Designing an antibody Fv against a Patescibacteria GIY-YIG domain-containing protein

Target sequence, whose residues carry no prefix: MYYVYIIKLSNNLLYTGRSDNLTRRMLEHNRGKVKATKNYRPIKLIYYEAFCVKLDTIRREKYLKTTQGKRMIKLMLKESIK

Starting Fv, with heavy (H:) and light (L:) chains each numbered sequentially: VH: DVQLQESGPSLVKPSQTLSLTCSVTGDSIRFNFWSWIRKFPGNRLEYMGYVLLNGQTKYNPSLKSRISITRDTSKNQYYLDLNSVTTEDTATYYCANLLTDYWGQGTLVTVSA VL: DIVLTQSPATLSVTPGNSVSLSCRASQSVEDYLHWYQQKSHESPRLLIKFANERASGIPSRFSGSGSGTDFTLSINSVETEDFGMYFCQQLNLFPWTFGGGTKLEIK

Folding the sequences together gives this model.
């Protein structure tokens, strides 16, 4: 399985990423191994999607990082990001 | 402060189901992943499994069909059920969050006739 | 499953001396290796995360080294409060197995 995930950072901003090992990726974020998030720890895993095919995961992550995708995330996760 | 606290019976008879509760304060079990770990007599530790934010689980293959980890987000509690126990399941059981490094204080469960 | 072999099983030391504890993995765990201390009737206390990073509040006399399959926990100038059990845990490949432990005791 391949995952697209959304984490809430300590500054209350969101980060979208993908991984084939979700729990390991969360550990990497909290150890400061991910440059984009290392200064905003601890992180909180608030959402993920699972795909059987890696290419679908790549396409989904790319969309979620667009202006339209970020707008959808804000509506979809309205209560999770409070 | 985040706190995890195990509760449940200290004695279970062979062939019954061992059921434990982890009560969490200071953090929400709706997010992240949450673990059960046990320590046998003789100081052997075993990672049992976890439950993810959406209720999806992953279990140690050694426990296969005997283990169930569930949760009640309205009570901020998650649970361990271990079916068909034997005396070899006698252990101290811990709930833990390995992402944030919080552990409960542990509860000893003895499986005895 | 990845097997973690800790040695020695028991280590006797006079306070003030230094010790090294070994954890060897049956296959590479990269640097996904934690060290815990556990005293009687307590939960495990994380000492070292990811092979060499001290956890918050852990004294500098504790240090970790290694990667891949061979790991070492070093305790410089052992204090009386350091006696107890020490466990390694790998988090590279599920299930996240533990070593059998090393008992650190007063000589």
């Amino acid at each position: 399985m391949y995952y697209v995930y959304i984490i809430k950072l300590s500054n209350n901003l969101l980060y979208t990423g993908r991984s084939d090992n979700l729990t390991r990726r969360m550990l990497e974020h909290n150890r400061g191994k991910v440059k984009a998030t290392k200064n905003y720890r601890p992180i909180k895993l608030i959402y993920y999607e699972a795909f059987c095919v890696k290419l679908d995961t790549i396409r989904r992550e790319k969309y979620l990082k667009t202006t339209q995708g970020k707008r959808m995330i804000k509506l979809m996760l309205k209560e999770s990001i409070k | 402060d985040v706190q995890l606290q195990e509760s449940g019976p200290s004695l279970v008879k062979p062939s019954q189901t061992l059921s434990l509760t982890c009560s969490v304060t200071g953090d929400s079990i709706r997010f992240n992943f949450w673990s059960w770990i046990r320590k046998f007599p003789g100081n052997r530790l075993e990672y049992m499994g976890y439950v993810l934010l959406n209720g999806q689980t992953k279990y140690n293959p050694s426990l296969k069909s005997r283990i169930s980890i569930t949760r009640d987000t309205s009570k901020n509690q998650y649970y361990l059920d271990l079916n068909s126990v034997t005396t070899e399941d006698t252990a101290t059981y811990y709930c833990a969050n390995l992402l944030t490094d919080y552990w409960g204080q542990g509860t000893l469960v003895t499986v005895s006739a | 499953d990845i097997v973690l072999t800790q040695s020695p099983a028991t280590l006797s030391v006079t306070p003030g001396n230094s010790v090294s504890l070994s954890c060897r993995a049956s296959q590479s765990v990269e640097d996904y290796l934690h060290w815990y201390q556990q005293k009687s009737h307590e939960s495990p206390r994380l000492l070292i995360k990811f092979a060499n990073e001290r956890a918050s509040g852990i004294p500098s006399r504790f240090s970790g080294s290694g990667s891949g399959t061979d790991f070492t926990l070093s305790i410089n100038s052992v204090e009386t409060e350091d006696f107890g059990m020490y466990f390694c845990q790998q988090l590279n490949l599920f299930p996240w197995t533990f070593g059998g432990g090393t008992k650190l005791e007063i000589k």

All structures and binding changes here are computed predictions, and none was measured in the lab.

1. H:Leu52, in CDR-H2, rests against Tyr48 on a strand of the target. Suppose I introduce H:Leu52Trp: what happens to binding? Predicted binding drops sharply, and the starting design remains the running best. The mutant cannot be placed on the target with confidence, so its contacts are unknown. The likely trouble is size, since tryptophan's rigid double ring needs much more room than leucine.

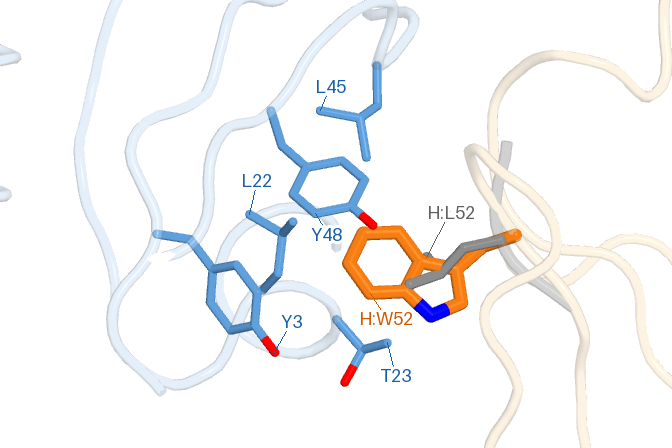
H:Leu52Trp near Tyr3, Leu22, Thr23, Leu45 and Tyr48, with the old side chain in gray, the new one in orange and target residues in blue. In every panel, a dashed line is a polar contact in that particular model; some don't hold up in repeat predictions, and the text doesn't count them.

2. L:Phe50 in CDR-L2 lies against Arg31, and L:Asn92 in CDR-L3 hydrogen-bonds to Arg24, both helical residues of the target. Does the L:Phe50Arg + L:Asn92Glu mutant bind less well than the running best? Yes, less well by prediction, so it is dropped. L:Glu92 forms a salt bridge with Arg24, but L:Arg50 sits against Arg31 and Lys33, and L:Asp31 loses its salt bridge to Arg31. Crowding positive charges together may cost more than the new ion pair returns, although neither substitution is tried alone.

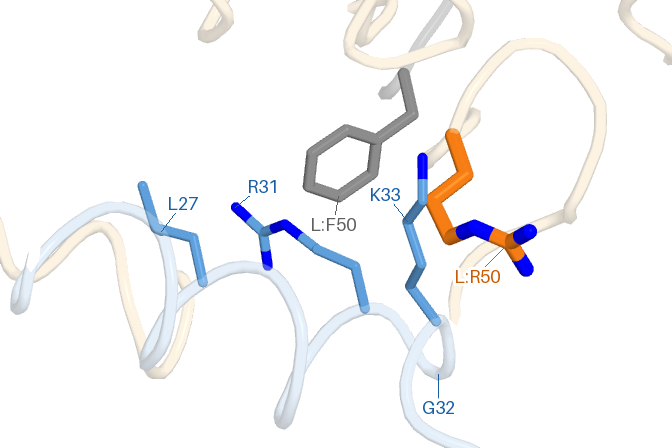
L:Phe50Arg with the target's Leu27, Arg31, Gly32 and Lys33.

3. H:Asn54, in CDR-H2, both touches Tyr48 and hydrogen-bonds to it. Where does H:Asn54Gly stand relative to the running best? It is predicted to be about level, and the running best stays. Glycine has no side chain and keeps no lasting contact with the target. The asparagine's hydrogen bond therefore seems to add little, as often happens when water can serve as an equally good partner.

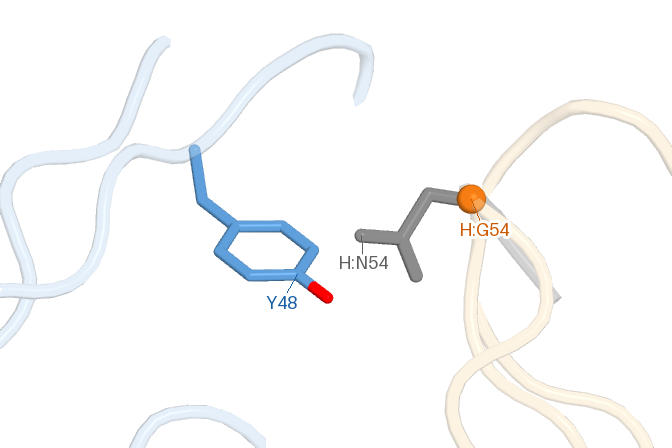
H:Asn54Gly beside the target's Tyr48.

4. H:Phe33, in CDR-H1, leans on Thr23 in a target helix. Does H:Phe33Ile leave binding intact? No, it is predicted to impair binding severely and is discarded. No reliable bound arrangement emerges. Both residues are hydrophobic, so shape is the probable issue: isoleucine is shorter, branches near the backbone and cannot offer the broad, flat face of a ring.

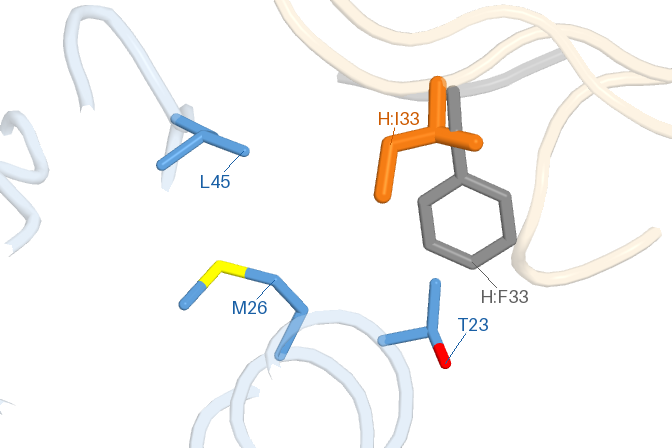
H:Phe33Ile with the target's Thr23, Met26 and Leu45.

5. H:Phe31 in CDR-H1 contacts Lys44, Ile46 and Ser80, while H:Leu53 in CDR-H2 lies along the strand from Leu45 to Tyr48. If H:Phe31Leu + H:Leu53Tyr were the only difference from the running best, would binding remain the same? No, it is expected to fall steeply, and the pair is rejected. The position of the Fv on the target becomes uncertain. One substitution shrinks a side chain on the strand and the other enlarges one, so either could spoil a close fit.

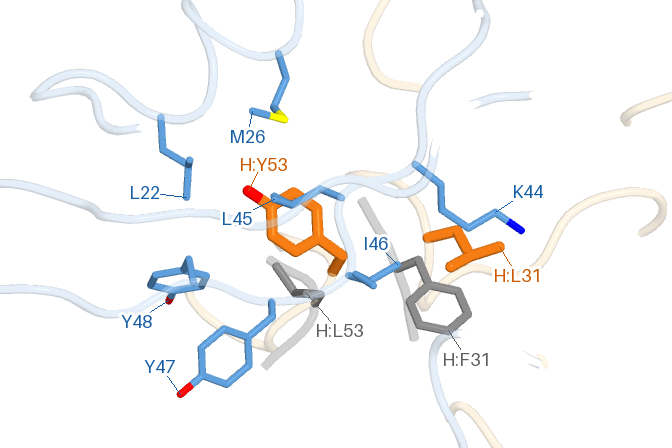
H:Phe31Leu + H:Leu53Tyr laid onto the earlier design's pose, with Leu22, Met26 and Lys44 through Tyr48.

6. L:Tyr32 in CDR-L1 rests on Arg24 and hydrogen-bonds to Glu28, and L:Phe50 lies against Arg31. How does L:Tyr32Arg + L:Phe50Asn change affinity for the target? It raises predicted affinity, and this mutant becomes the running best. L:Arg32 forms a salt bridge with Glu28 while still touching the like-charged Arg24, and L:Asn50 hydrogen-bonds to the backbone of Arg31. Elsewhere, H:Phe33 and L:Trp96 gain contact with Leu27, while L:Glu30 and L:Asn92 lose their bonds to Arg24. The new polar pairings and fuller cover of Leu27 plausibly outweigh those losses, but the credit belongs to the two substitutions together.

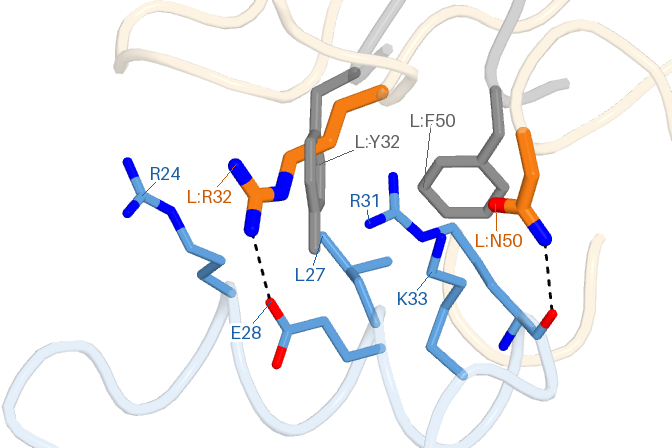
L:Tyr32Arg + L:Phe50Asn with Arg24, Leu27, Glu28, Arg31 and Lys33 of the target.

7. H:Leu98 in CDR-H3 only grazes Leu27, and L:Asp31 in CDR-L1 now forms a salt bridge with Lys33 in a target loop. What happens to binding with H:Leu98Phe + L:Asp31Tyr? Modelled binding decreases greatly, so neither substitution is kept. The predicted complex is too uncertain to read contacts from. Tyrosine gives up the charge that pairs with Lys33, and phenylalanine may be too bulky for its place, but their effects cannot be separated.

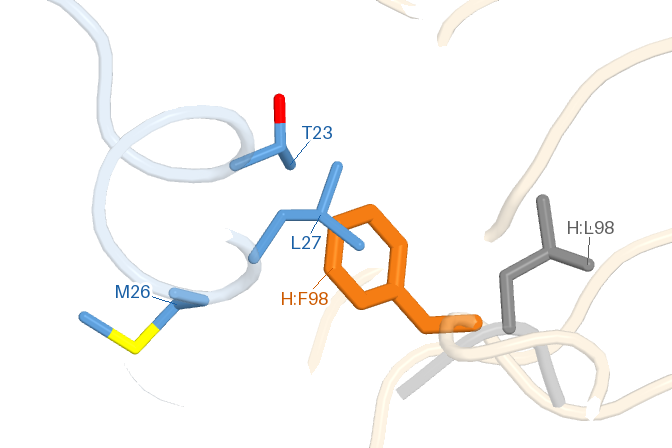
H:Leu98Phe laid onto the earlier design's pose, with Thr23, Met26 and Leu27.

8. H:Asn54 still lies against Tyr48 and hydrogen-bonds to it. Does the H:Asn54Asp mutant bind less well than the running best? No, it is predicted to bind better and takes over as the running best. Aspartate makes the same contacts with Tyr48, and L:Asn50 loses its backbone hydrogen bond to Arg31, so the contacts alone do not explain the gain. A carboxylate may be a stronger acceptor for the tyrosine hydroxyl, or its charge may suit a target rich in lysine and arginine. Either idea fits the earlier finding that the neutral asparagine is dispensable.

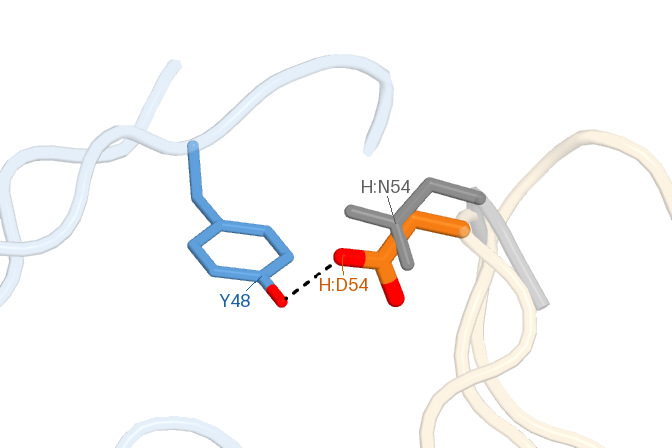
H:Asn54Asp beside the target's Tyr48.

9. H:Phe31 sits against Lys44, Ile46 and Ser80, and L:His34 in CDR-L1 touches Arg31. Where does H:Phe31Asn + L:His34Trp stand relative to the running best? It falls far behind in predicted binding and is set aside. The mutant has no dependable docking position. A small polar amide would be poor cover for Ile46, and tryptophan could crowd the space near Arg31, so either or both may be responsible.

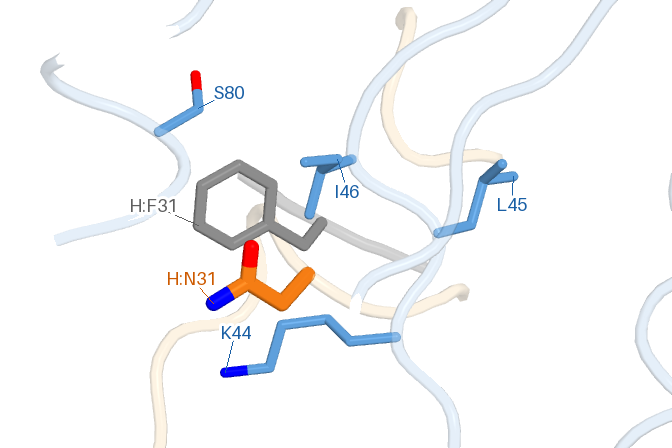
H:Phe31Asn laid onto the earlier design's pose, with Lys44, Leu45, Ile46 and Ser80.

10. In CDR-L3, L:Leu91 touches Leu27, and L:Trp96 touches both Thr23 and Leu27. Does L:Leu91Asp + L:Trp96Ser leave binding intact? Yes, predicted binding is essentially untouched, and the running best is retained. L:Asp91 stays against Leu27 and adds a salt bridge to Arg31, which also gains a hydrogen bond from L:His34. L:Ser96 has no consistent contact with the target, and H:Gln56 loses its hydrogen bond to Tyr48. This looks like a trade, with better pairing of Arg31 offsetting lost hydrophobic contact.

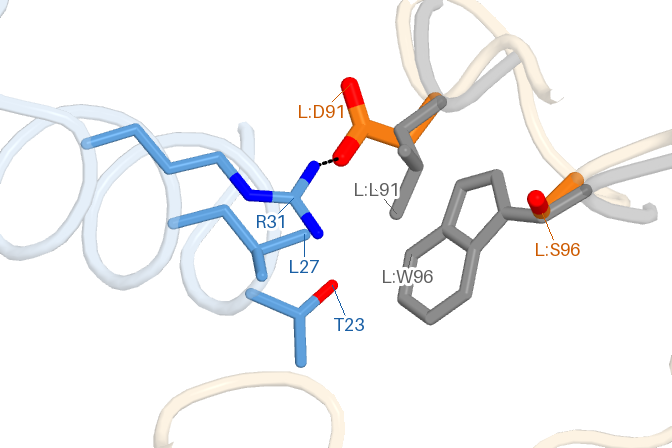
L:Leu91Asp + L:Trp96Ser with the target's Thr23, Leu27 and Arg31.

11. L:Glu53, in CDR-L2, forms a salt bridge with Arg41 in a target loop. If L:Glu53Asp were the only difference from the running best, would binding remain the same? Yes, it is expected to stay about the same, and the substitution is not adopted. The shorter aspartate loses Arg41 and merely brushes Arg31, while L:Asn50 regains its hydrogen bond to the Arg31 backbone. Either the salt bridge is worth little or the restored bond makes up for it.

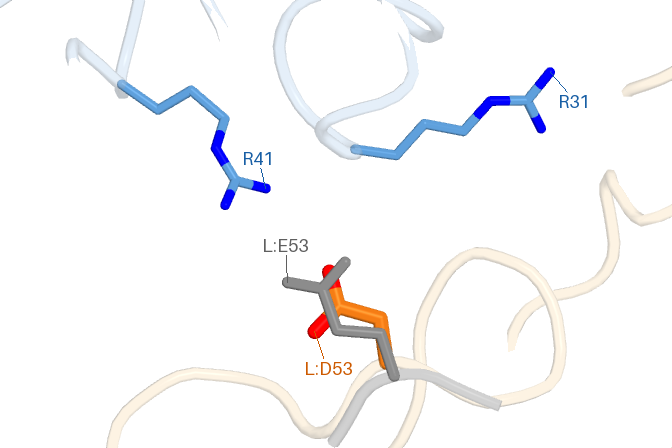
L:Glu53Asp with the target's Arg31 and Arg41.

12. H:Asn32 in CDR-H1 touches Lys44 and hydrogen-bonds to the Leu45 backbone through both its own backbone and its side chain. L:Arg32 pairs with Glu28, rests on Arg24 and Arg31, and lies near Lys33. How does H:Asn32Gly + L:Arg32Asn change affinity? It lowers predicted affinity drastically, and the running best stands. No trustworthy complex is found. Glycine removes a side-chain bond and may loosen the loop, while asparagine cannot form the Glu28 salt bridge, so two anchors are probably weakened at once.

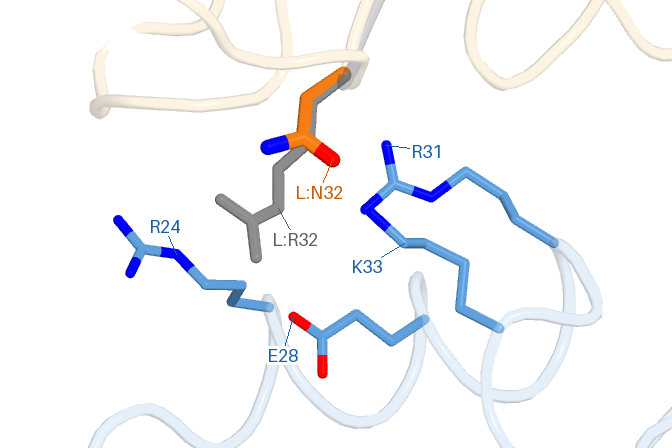
L:Arg32Asn laid onto the earlier design's pose, with Arg24, Glu28, Arg31 and Lys33.

13. L:His34 rests against Arg31, whereas L:Phe94 in CDR-L3 has no regular contact with the target. Suppose I introduce L:His34Gln + L:Phe94Glu: what happens to binding? Predicted binding increases, making this the new running best. L:Gln34 hydrogen-bonds to Arg31, and L:Glu94 to Thr23. Arg31 also gains a salt bridge with H:Asp101 and a backbone hydrogen bond with L:Asn50, and it is no longer close to L:Arg32. Surrounding this arginine with suitable partners probably helps, as may the new bond to Thr23, though neither substitution can be credited alone.

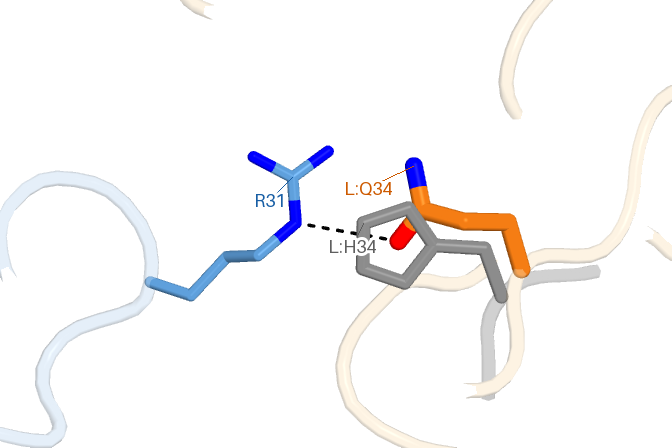
L:His34Gln beside the target's Arg31.

14. H:Leu99, in CDR-H3, nestles against Met26, Leu27 and Asn30 on the helix, with a backbone hydrogen bond to Asn30. Does the H:Leu99Tyr mutant bind less well than the running best? Yes, far less well in the prediction, and leucine stays. Tyrosine touches the same residues, but the hydrogen bond to Asn30 disappears, and a new one between H:Tyr50 and Thr23 does not rescue the mutant. The larger ring probably shifts the loop out of its close fit with the helix.

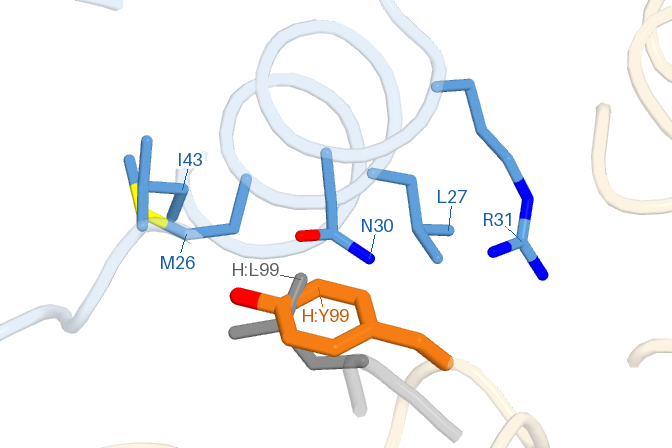
H:Leu99Tyr with the target's Met26, Leu27, Asn30, Arg31 and Ile43.

15. H:Asn32 touches Lys44 and grips the Leu45 backbone, and H:Tyr50 in CDR-H2 rests on Thr23. Where does H:Asn32Tyr + H:Tyr50Leu stand relative to the running best? Its computed binding is far behind, and it is not carried forward. H:Tyr32 keeps contact with Lys44 but loses the hydrogen bonds to Leu45. H:Leu50 scarcely reaches Thr23, which exchanges its hydrogen bond with L:Glu94 for one with H:Lys58. Losing the hold on the strand is a plausible cause, though the looser contact at Thr23 may contribute.

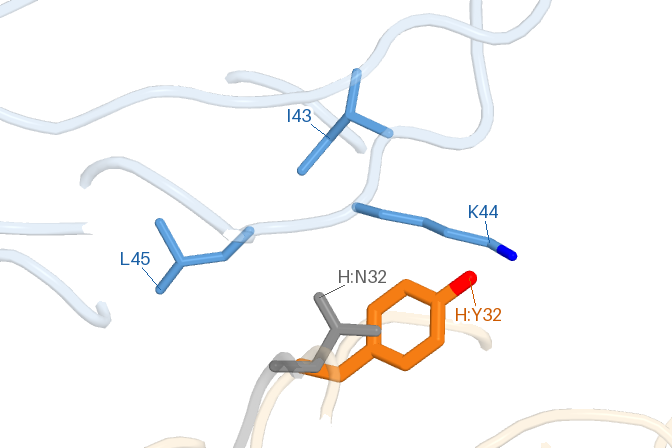
H:Asn32Tyr with the target's Ile43, Lys44 and Leu45.

16. H:Leu53 fits against Leu45, Ile46 and Tyr48. Does H:Leu53Trp leave binding intact? No, it is predicted to harm binding badly, and the running best is unchanged. The mutant settles into no convincing bound position. Because this substitution comes alone, it suggests that the site has room for leucine but not for a large ring, which also fits the earlier mutant carrying tyrosine here.

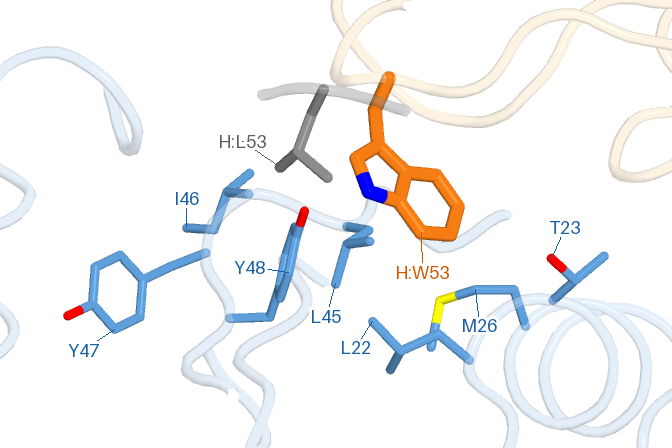
H:Leu53Trp with the target's Leu22, Thr23, Met26 and Leu45 through Tyr48.

17. H:Phe31 contacts Lys44, Ile46 and Ser80, and L:Trp96 covers Thr23 and Leu27. If H:Phe31Leu + L:Trp96Asn were the only difference from the running best, would binding remain the same? No, a large decrease is predicted, and the pair is dropped. The placement on the target is unreliable. Suspicion falls on H:Phe31, since every mutant that replaces it fares very poorly, but it is never changed alone. L:Trp96 may matter too, because its earlier loss was tolerated only in the company of L:Asp91.

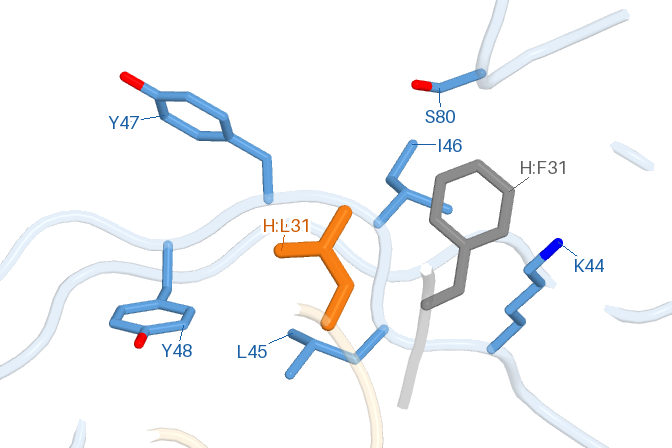
H:Phe31Leu laid onto the earlier design's pose, with Lys44 through Tyr48 and Ser80.

The overall best design comes from mutant 13 and carries H:Asn54Asp + L:Tyr32Arg + L:His34Gln + L:Phe50Asn + L:Phe94Glu. It is predicted to bind far better than the starting Fv, with a confidently modelled interface.

Final sequence: VH: DVQLQESGPSLVKPSQTLSLTCSVTGDSIRFNFWSWIRKFPGNRLEYMGYVLLDGQTKYNPSLKSRISITRDTSKNQYYLDLNSVTTEDTATYYCANLLTDYWGQGTLVTVSA VL: DIVLTQSPATLSVTPGNSVSLSCRASQSVEDRLQWYQQKSHESPRLLIKNANERASGIPSRFSGSGSGTDFTLSINSVETEDFGMYFCQQLNLEPWTFGGGTKLEIK

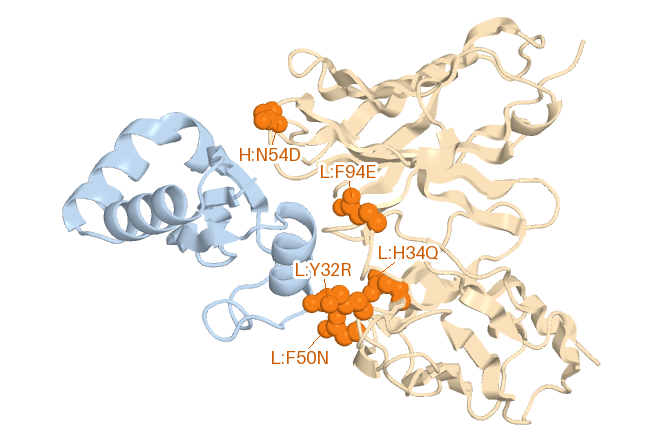
The whole final complex, with the target in pale blue, the binder in pale orange and side chains that differ from the start as orange spheres.

So what does this target want from a binder? The predictions favor a closely fitted heavy chain across the target's strand and helix. On the strand, that means leucine at H:53 against Leu45, Ile46 and Tyr48, aspartate at H:54 for Tyr48, and leucine rather than tryptophan at H:52. Phenylalanine at H:31 and asparagine at H:32, which holds the Leu45 backbone, also look worth keeping, though that evidence comes from paired substitutions. On the helix, the predictions favor an aromatic ring at H:33 over Thr23 and Leu27, and leucine at H:99 against Met26, Leu27 and Asn30.

The predicted light-chain gains come in pairs and involve polar matches: arginine at L:32 for Glu28 together with asparagine at L:50 for the Arg31 backbone, and glutamine at L:34 for Arg31 together with glutamate at L:94 for Thr23. The predictions argue against bulky rings at H:52, H:53 and H:99, against a shorter branched side chain at H:33 and, less certainly, against arginine at L:50 beside Arg31 and Lys33. They also suggest that a new salt bridge is no guarantee of a gain, since its worth depends on the contacts given up around it.